The binder covers a largely hydrophobic β-sheet face of chorismate mutase from Streptomyces, together with an exposed strand edge and the loops and short stretch of helix beside it. Charged side chains line the rim of this surface. Nothing here was measured experimentally: the structures and the effects on binding are all computational predictions.

Target sequence: MYSTVRAVRGAIRSDANTREAIARATVDLVDGVLQKNDLRPEDIEALMFTMTSDLTADIPPLVLAEQGVLDVPCLCAAEPRWDGEMPRVIRVMAFVREGPDQPLEHVYLSGAAPTRPSLDPRPGHRP

Starting binder sequence: MIVFEVDGLKEKKVLPSKDPKRQLKKLKLLYKISKKFLKKNDDPNDPFVMTAKAFVKMYEEEES

Predicted starting complex, target first:
């Protein structure tokens, strides 16, 4: 019996309401959470997903089941629709078995344009 | 694997499982985790608080 369950959050924006974009976003989000926090799939006890209501073409638990990389309890729910919502967002909360002395970091992946090298290749182009 | 959709989509889904006993074990684990999460988290604008509350409510209604 585990005495402590910790959670880490993540979010990503899907490029479109399509099966392919949702699958890509889901995989990137889950991989990002695991990698950022130095976690293995076996460290995850459960996953909770939410999606904004404009994403209807697939759901993250089915994406993960098709890949077969995680066999954990999953919950998926639609967020309420409202005028101020950010569009096409997939959110995850991963419940982790790890002990309390390992810090967990929130992961945000927007799908926004990555940093591009400038046409002037300066060594400090990354701020 | 268990999928639960809450109002905001056209339909609620709990996906069928080839192994109902394993699915029930996962549901029970998820219920316990959701209850623990809600003891420590109560922001009504947090999508995960909303989702956990909806799941716990559904689970407890089906237990009765």
């Amino acid at each position: 019996m585990y005495s402590t369950v910790r959670a880490v959050r993540g979010a990503i924006r899907s490029d479109a309401n399509t099966r392919e974009a949702i699958a890509r976003a889901t995989v990137d989000l889950v991989d990002g959470v695991l990698q950022k926090n130095d976690l293995r799939p076996e460290d995850i006890e459960a996953l909770m997903f939410t999606m904004t209501s404009d994403l209807t073409a697939d759901i993250p638990p089915l994406v993960l089941a098709e890949q077969g990389v995680l066999d954990v309890p999953c919950l998926c729910a639609a967020e309420p629709r409202w005028d101020g919502e950010m569009p096409r967002v997939i959110r995850v909360m991963a419940f982790v078995r790890e002990g309390p002395d390992q810090p967990l970091e929130h992961v945000y992946l927007s799908g926004a344009a990555p940093t591009r090298p400038s046409l002037d290749p300066r060594p400090g182009h990354r701020p | 694997m268990i999928v639960f959709e809450v109002d905001g989509l056209k339909e609620k889904k709990v996906l069928p499982s080839k192994d109902p006993k394993r699915q029930l074990k996962k549901l029970k684990l998820l219920y316990k985790i959701s209850k623990k999460f809600l003891k420590k988290n109560d922001d009504p604008n947090d999508p995960f608080v909303m989702t956990a509350k909806a799941f716990v409510k559904m689970y407890e209604e089906e237990e009765s």

The binder is a 64-residue miniprotein with two strands followed by two helices. At the start, its first strand pairs with the target backbone at Cys76, while its helices cover target residues Met48, Leu75, Met93 and Phe95. Each step makes one or more changes to the parent, meaning the best binder so far, and is compared with it.

## Step 1: K26D

Lys26, in the binder's first helix, forms a salt bridge with target Asp71 and rests against target Pro73. The predicted effect of K26D is positive, and this variant becomes the parent.

Asp26 keeps the proline contact but loses the salt bridge, and the binder shifts on the target. The contacts alone do not explain the gain. An acidic residue may ease repulsion within this lysine-rich helix, or the shifted position may simply fit better.

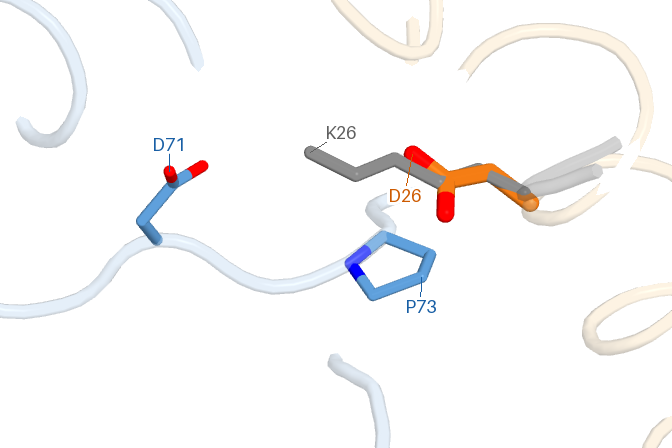
K26D beside target Asp71 and Pro73, with the old side chain in gray, the new one in orange and the target's residues in blue. Only one of the repeated predictions is pictured each time, with dashes for its possible hydrogen bonds; some don't hold up in repeat predictions, and the text doesn't count them.

## Step 2: L29Q and F48V

Binder Leu29 lies against target Glu45, while Phe48, in the second helix, sits among target Arg9, Met48, Thr50, Arg91, Val92 and Met93. With L29Q and F48V together, the modelled interaction gets far weaker, and neither change is kept.

Val48 reaches only target Met48 and Met93, and Gln29 now meets target Pro73. The binder shifts, and its Thr51 loses touch with target Met48. A small valine probably cannot fill the space the ring occupied, although the polar change at position 29 may share the blame.

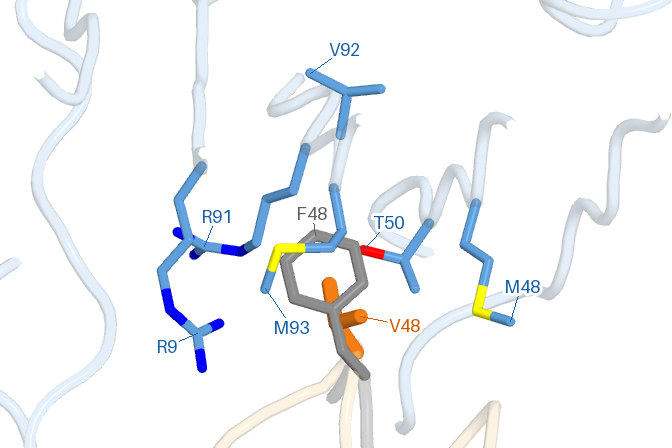
F48V among target Arg9, Met48, Thr50, Arg91, Val92 and Met93.

## Step 3: K13V

Lys13, on the binder's second strand, has no lasting contact with the target. K13V outperforms the parent in silico and is carried forward.

Val13 settles against target Leu75, and the binder repositions. Its Lys12 and Val14 form backbone hydrogen bonds with target Cys76 and Cys74, respectively, and its Glu11 meets target Ala77, while its Thr51 leaves target Met48. Valine favors β structure and suits a leucine neighbor, which likely helps the second strand pair with the target's edge.

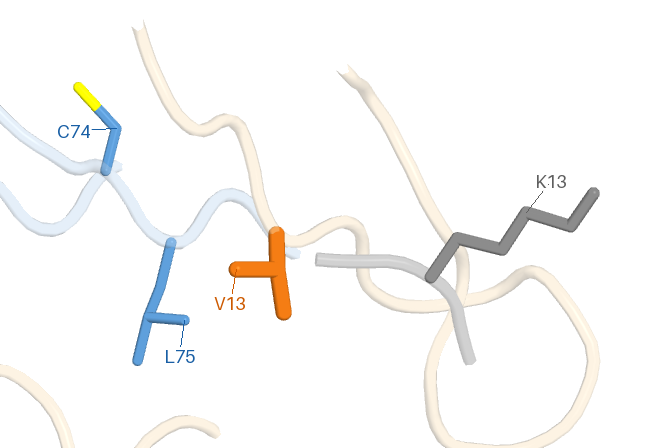
K13V near target Cys74 and Leu75, with the old binder superimposed on the new pose.

## Step 4: R22K and D43S

Arg22, in the binder's first helix, only grazes target Asp71, and Asp43, in the loop between the helices, has no regular target partner. The pair R22K and D43S is computed to be neutral, so the parent stays.

Lys22 makes no stable contact, and Ser43 just brushes target Leu119. Both side chains seem too peripheral to contribute much.

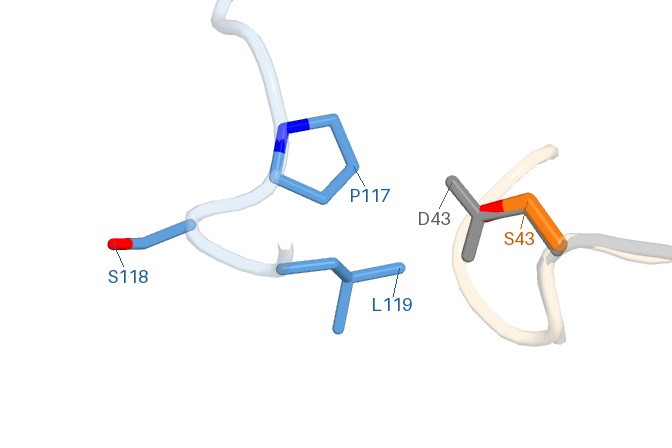
D43S near target Pro117, Ser118 and Leu119.

## Step 5: K36G

Binder Lys36, in the first helix, leans on target Val5. K36G leaves the modelled interaction about as strong as before and is not adopted.

Glycine loses that contact, which suggests that touching the target's N-terminal loop here is worth little.

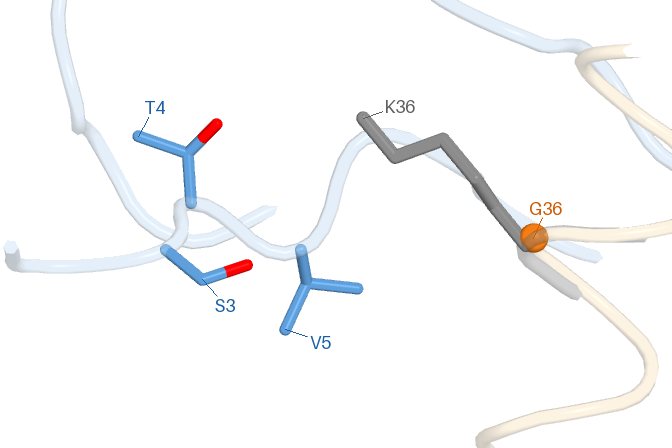
K36G beside target Ser3, Thr4 and Val5.

## Step 6: R22L and S34E

These changes fall in the binder's first helix, where Arg22 skims target Asp71 and Ser34 lightly touches target Met48 and Leu75. The variant performs on a par with the parent in silico and is set aside.

Leu22 finds no steady partner, while Glu34 reaches target Met48, Leu75 and Phe95. Binder Phe37 and Thr51 gain contact with target Met48, but binder Leu29 and Leu30 lose target Glu45 and Pro73, respectively. Those losses, or the cost of placing a carboxylate among hydrophobic groups, may cancel the added packing.

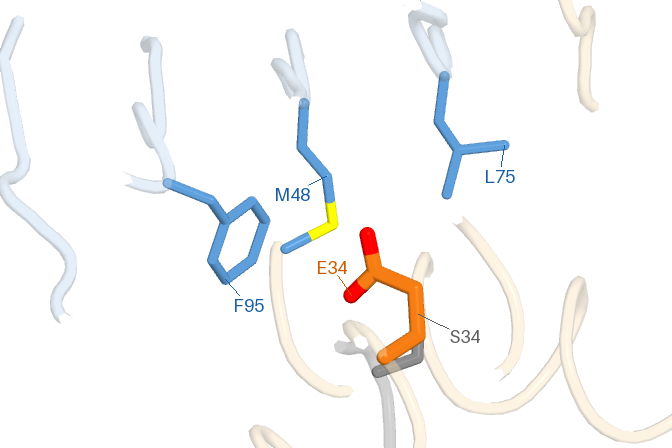
S34E with target Met48, Leu75 and Phe95.

## Step 7: L9Y and E11V

On the binder's second strand, Leu9 has no persistent target contact and Glu11 lies against target Ala77. Together, L9Y and E11V are computed to be favorable, and both join the parent.

Tyr9 covers target Ala77 and Pro80, and Val11 contacts target Leu75. Binder Val14 takes over from Met1 against target Leu62, and binder Thr51 loses target Ala77. An aromatic ring against proline and a nonpolar, strand-favoring valine against leucine are both plausible gains, but their contributions cannot be separated.

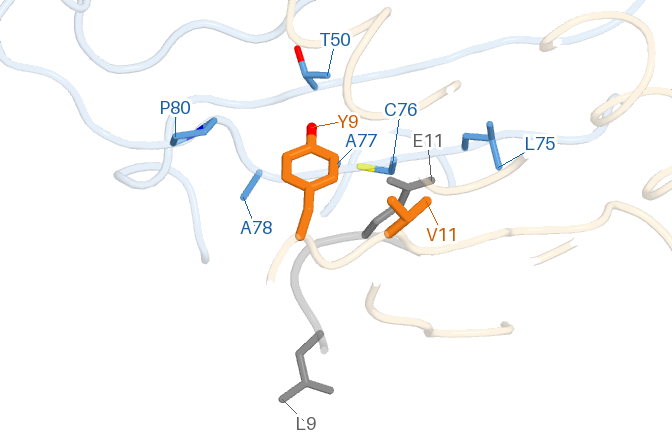
L9Y and E11V with target Leu75, Cys76, Ala77, Ala78 and Pro80.

## Step 8: K12Q

Binder Lys12 pairs with target Cys76 through a backbone hydrogen bond. The predicted effect of K12Q is negligible, and lysine stays.

Gln12 preserves the bond and adds a contact with target Ile59. The useful interaction here probably comes from the main chain, which either residue supplies.

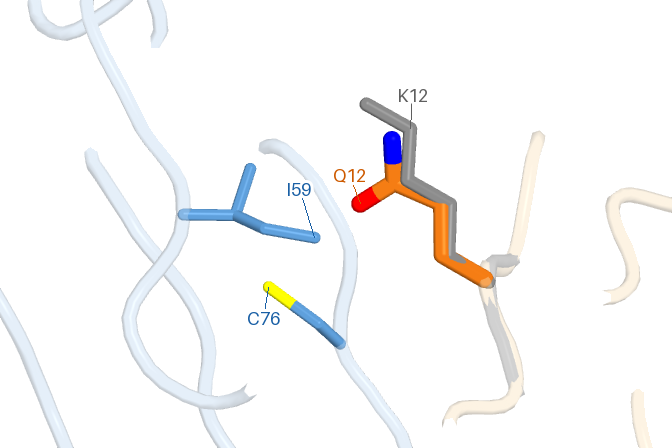
K12Q beside target Ile59 and Cys76.

## Step 9: K10Y

Lys10, on the binder's second strand, makes only glancing contact with target Cys76, Ala77 and Ala78. K10Y is computed to be neutral and is not retained.

Tyr10 is just as loosely associated with those residues. The side chain likely points away from the surface, leaving a ring little to cover.

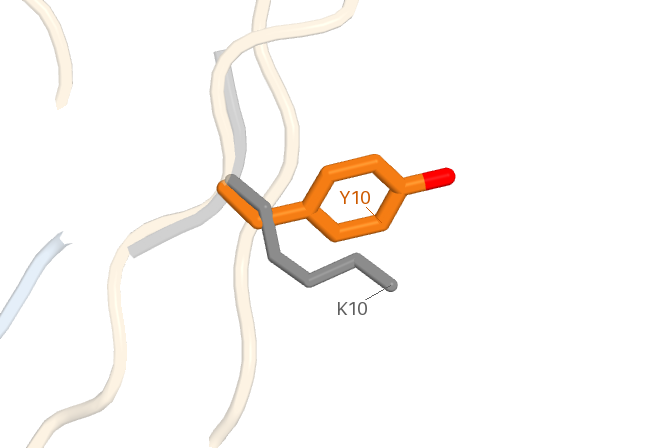
K10Y on the binder, with no target residue near enough to be drawn.

## Step 10: K12E

K12E reverses the charge of binder Lys12, whose backbone bonds to target Cys76. The modelled interaction holds about level, and the parent is unchanged.

Like glutamine, Glu12 keeps the hydrogen bond and touches target Ile59. Positive, neutral and negative side chains fare alike, supporting the inference that this position works through its backbone.

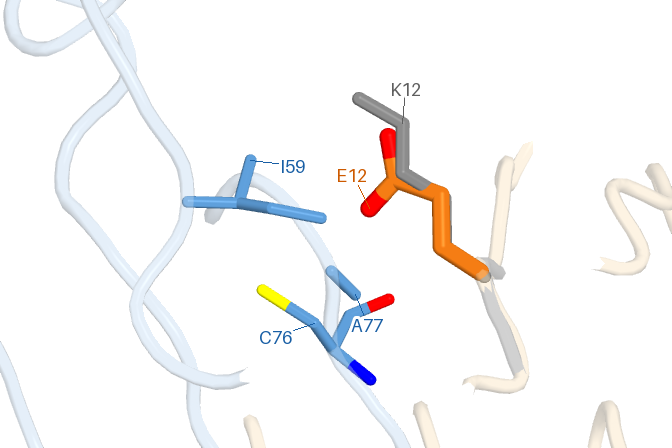
K12E with target Ile59, Cys76 and Ala77.

## Step 11: V14Y and F48Y

Binder Val14 touches target Pro61 and Leu62 and pairs with the backbone of target Cys74. Binder Phe48 fills its site between target Arg9, Met48 and their neighbors. Changing both to tyrosine has no clear predicted effect, and neither change is kept.

Tyr14 retains its contacts, extends to target Ala65 and hydrogen-bonds to target Asp71. Tyr48 bonds to the backbone of target Val92 but loses target Phe49 and Thr50. Target Arg9 trades its salt bridge with binder Asp46 for a hydrogen bond with binder Asn41. The new polar bonds may do little more than repay the lost contacts and displaced water.

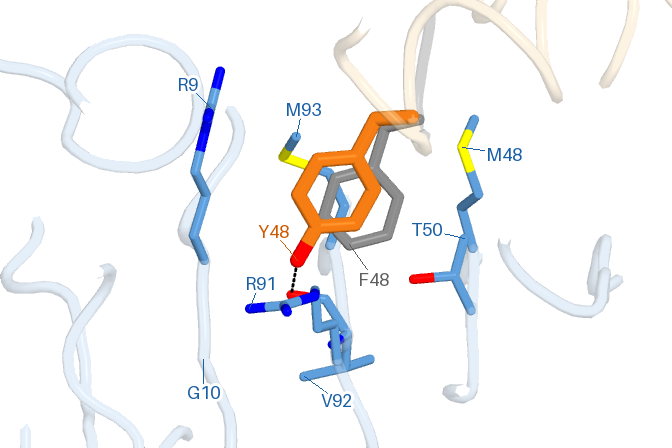
F48Y among target Arg9, Met48, Thr50, Arg91, Val92 and Met93.

## Step 12: D26A and A52I

Binder Asp26 rests on target Pro73, and Ala52, in the second helix, is just within reach of target Met48. The combination of D26A and A52I underperforms in silico and is dropped.

Ala26 still meets the proline, and Ile52 now presses against the methionine. Binder Tyr9 gains a hydrogen bond to the backbone of target Ala78, but binder Val14 and Leu15 lose target Leu62 and Pro73, respectively. The bulkier isoleucine may disturb the binder's seating, or the charge of Asp26 may be missed; this pair does not distinguish the two.

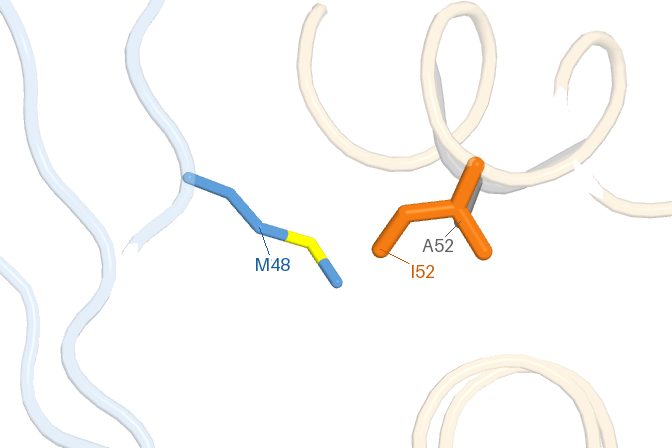
A52I beside target Met48.

## Step 13: R22N and P47Y

Binder Arg22 has marginal contact with target Asp71, and Pro47 opens the second helix against target Thr50 and Glu79. With R22N and P47Y, the design roughly matches the parent in silico and does not replace it.

Asn22 makes no lasting contact. Tyr47 keeps the proline's partners, adds target Pro80 and Thr115, and hydrogen-bonds to target Trp82. These contacts at the rim may be too exposed to help, or may be offset by losing proline's rigidity.

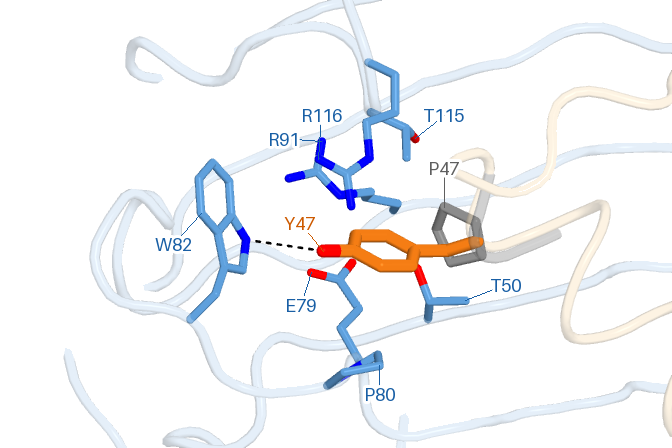
P47Y with target Thr50, Glu79, Pro80, Trp82 and Thr115.

## Step 14: D46T

Asp46, just before the binder's second helix, forms a salt bridge with target Arg9. D46T is computed to make little difference, so aspartate remains.

Thr46 has no stable target contact, and binder Val11 and Phe48 lose target Leu75 and Phe49, respectively. The salt bridge appears dispensable, perhaps because water competes well for both charges.

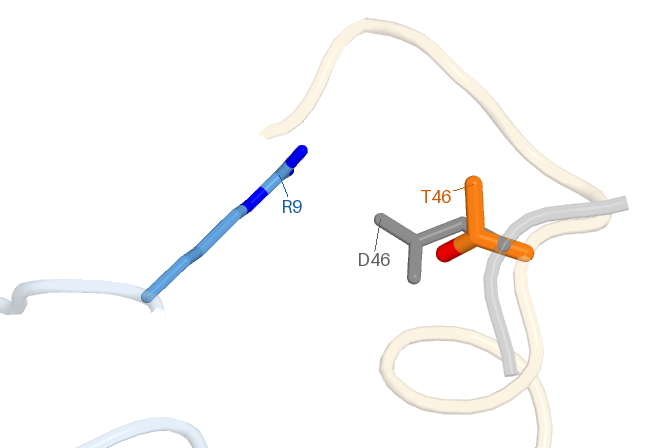
D46T near target Arg9.

## Step 15: V14L

Binder Val14 sits against target Pro61 and Leu62, with its backbone bonded to target Cys74. After V14L, the modelled interaction is essentially the same, and valine stays.

Leu14 preserves all of these contacts, though neighboring Leu15 slips off target Pro73. Valine seems to be large enough already, consistent with the neutral outcome of the variant carrying Tyr14.

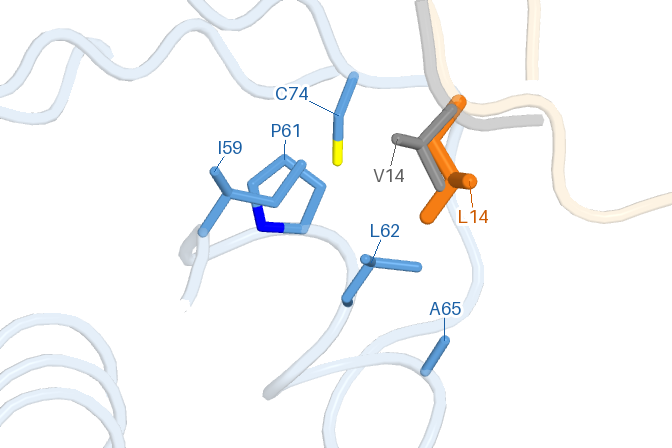
V14L with target Ile59, Pro61, Leu62, Ala65 and Cys74.

## Step 16: N45Y

Asn45, in the loop between the binder's helices, does not consistently touch the target. The predicted effect of N45Y is neutral, and the change is left out.

Tyr45 reaches Leu119 near the target's C-terminus, while binder Val11 loses target Leu75. A contact so far from the central sheet probably adds little.

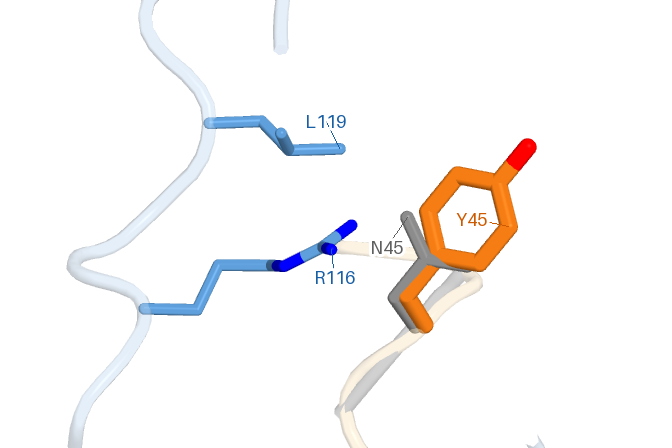
N45Y near target Arg116 and Leu119.

## Step 17: T51W

Thr51, in the binder's second helix, nestles against target Met48 and Leu75. T51W is computed to be strongly unfavorable, and the parent keeps threonine.

Trp51 loses both partners and lies on target Ala77 instead. Along the binder's second strand, Tyr9, Val11 and Val14 lose target Ala77, Leu75 and Leu62, respectively. A new salt bridge from binder Asp43 to target Arg116 does not compensate. The indole is probably too large for this central space and disrupts the neighboring strand's fit.

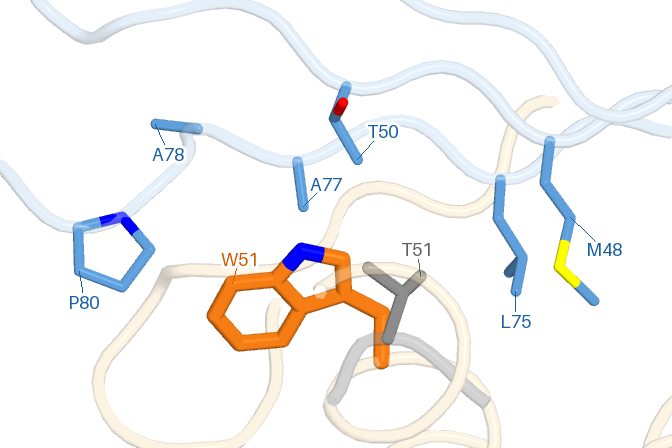
T51W among target Met48, Thr50, Leu75, Ala77, Ala78 and Pro80.

## Step 18: R22D and L30Y

In the binder's first helix, Arg22 brushes target Asp71, and Leu30 covers target Pro73 and Leu75. R22D with L30Y performs about as well as the parent in silico, and neither is adopted.

Asp22 has no steady partner. Tyr30 keeps the leucine's contacts, spreads onto target Ala46, Leu47, Met48 and Cys74, and hydrogen-bonds to the backbone of that Leu47. There appears to be room for a ring, though the cost of burying its hydroxyl may balance the gain.

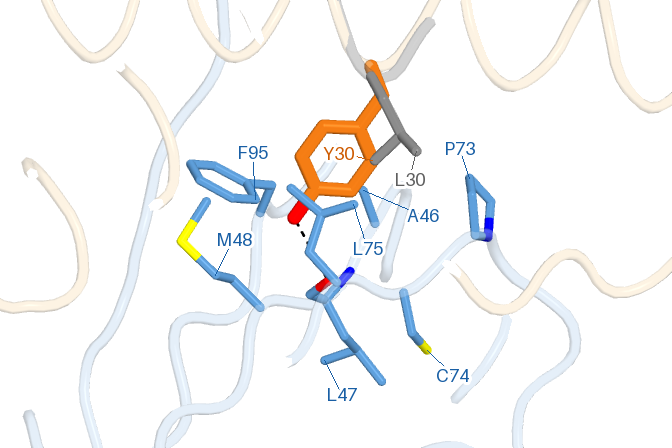
L30Y with target Ala46, Leu47, Met48, Pro73, Cys74 and Leu75.

## The resulting design and the target's preferences

The best design is the variant from step 7, carrying L9Y, E11V, K13V and K26D. It far outperforms the starting binder in silico, and its interface is predicted with confidence.

Final binder sequence: MIVFEVDGYKVKVVLPSKDPKRQLKDLKLLYKISKKFLKKNDDPNDPFVMTAKAFVKMYEEEES

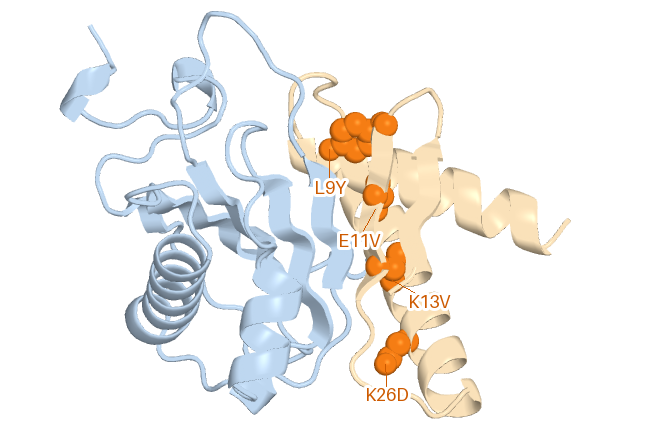
The whole final complex, with the target in pale blue, the binder in pale orange and the side chains that differ from the start as orange spheres.

The predictions favor a binder strand paired with the target's exposed edge. In the final design the second strand fills this role, bonding through the backbones of positions 12 and 14 to target Cys76 and Cys74. The favored side chains are valines at binder positions 11 and 13 against target Leu75, a tyrosine at 9 over target Ala77 and Pro80, and a hydrophobic residue at 14. Of the strand changes kept, only K13V shows its benefit in isolation.

On the helices, the predictions favor an aromatic ring at binder position 48 and a compact residue such as threonine at 51. Binder Leu30, Ile33, Phe37 and Phe55 complete the hydrophobic cover over target Pro73, Leu75, Met93 and Phe95. Aspartate is preferred to lysine at binder position 26, while positions 10, 12 and 22 tolerate varied chemistry.

The clearest thing to avoid is great bulk at binder position 51. Shrinking Phe48 while making Leu29 polar is also disfavored, as is enlarging Ala52 while removing the charge of Asp26. Extra contacts and salt bridges at the rim bring little predicted benefit; what the models favor is a well-paired strand beside a closely fitting hydrophobic center.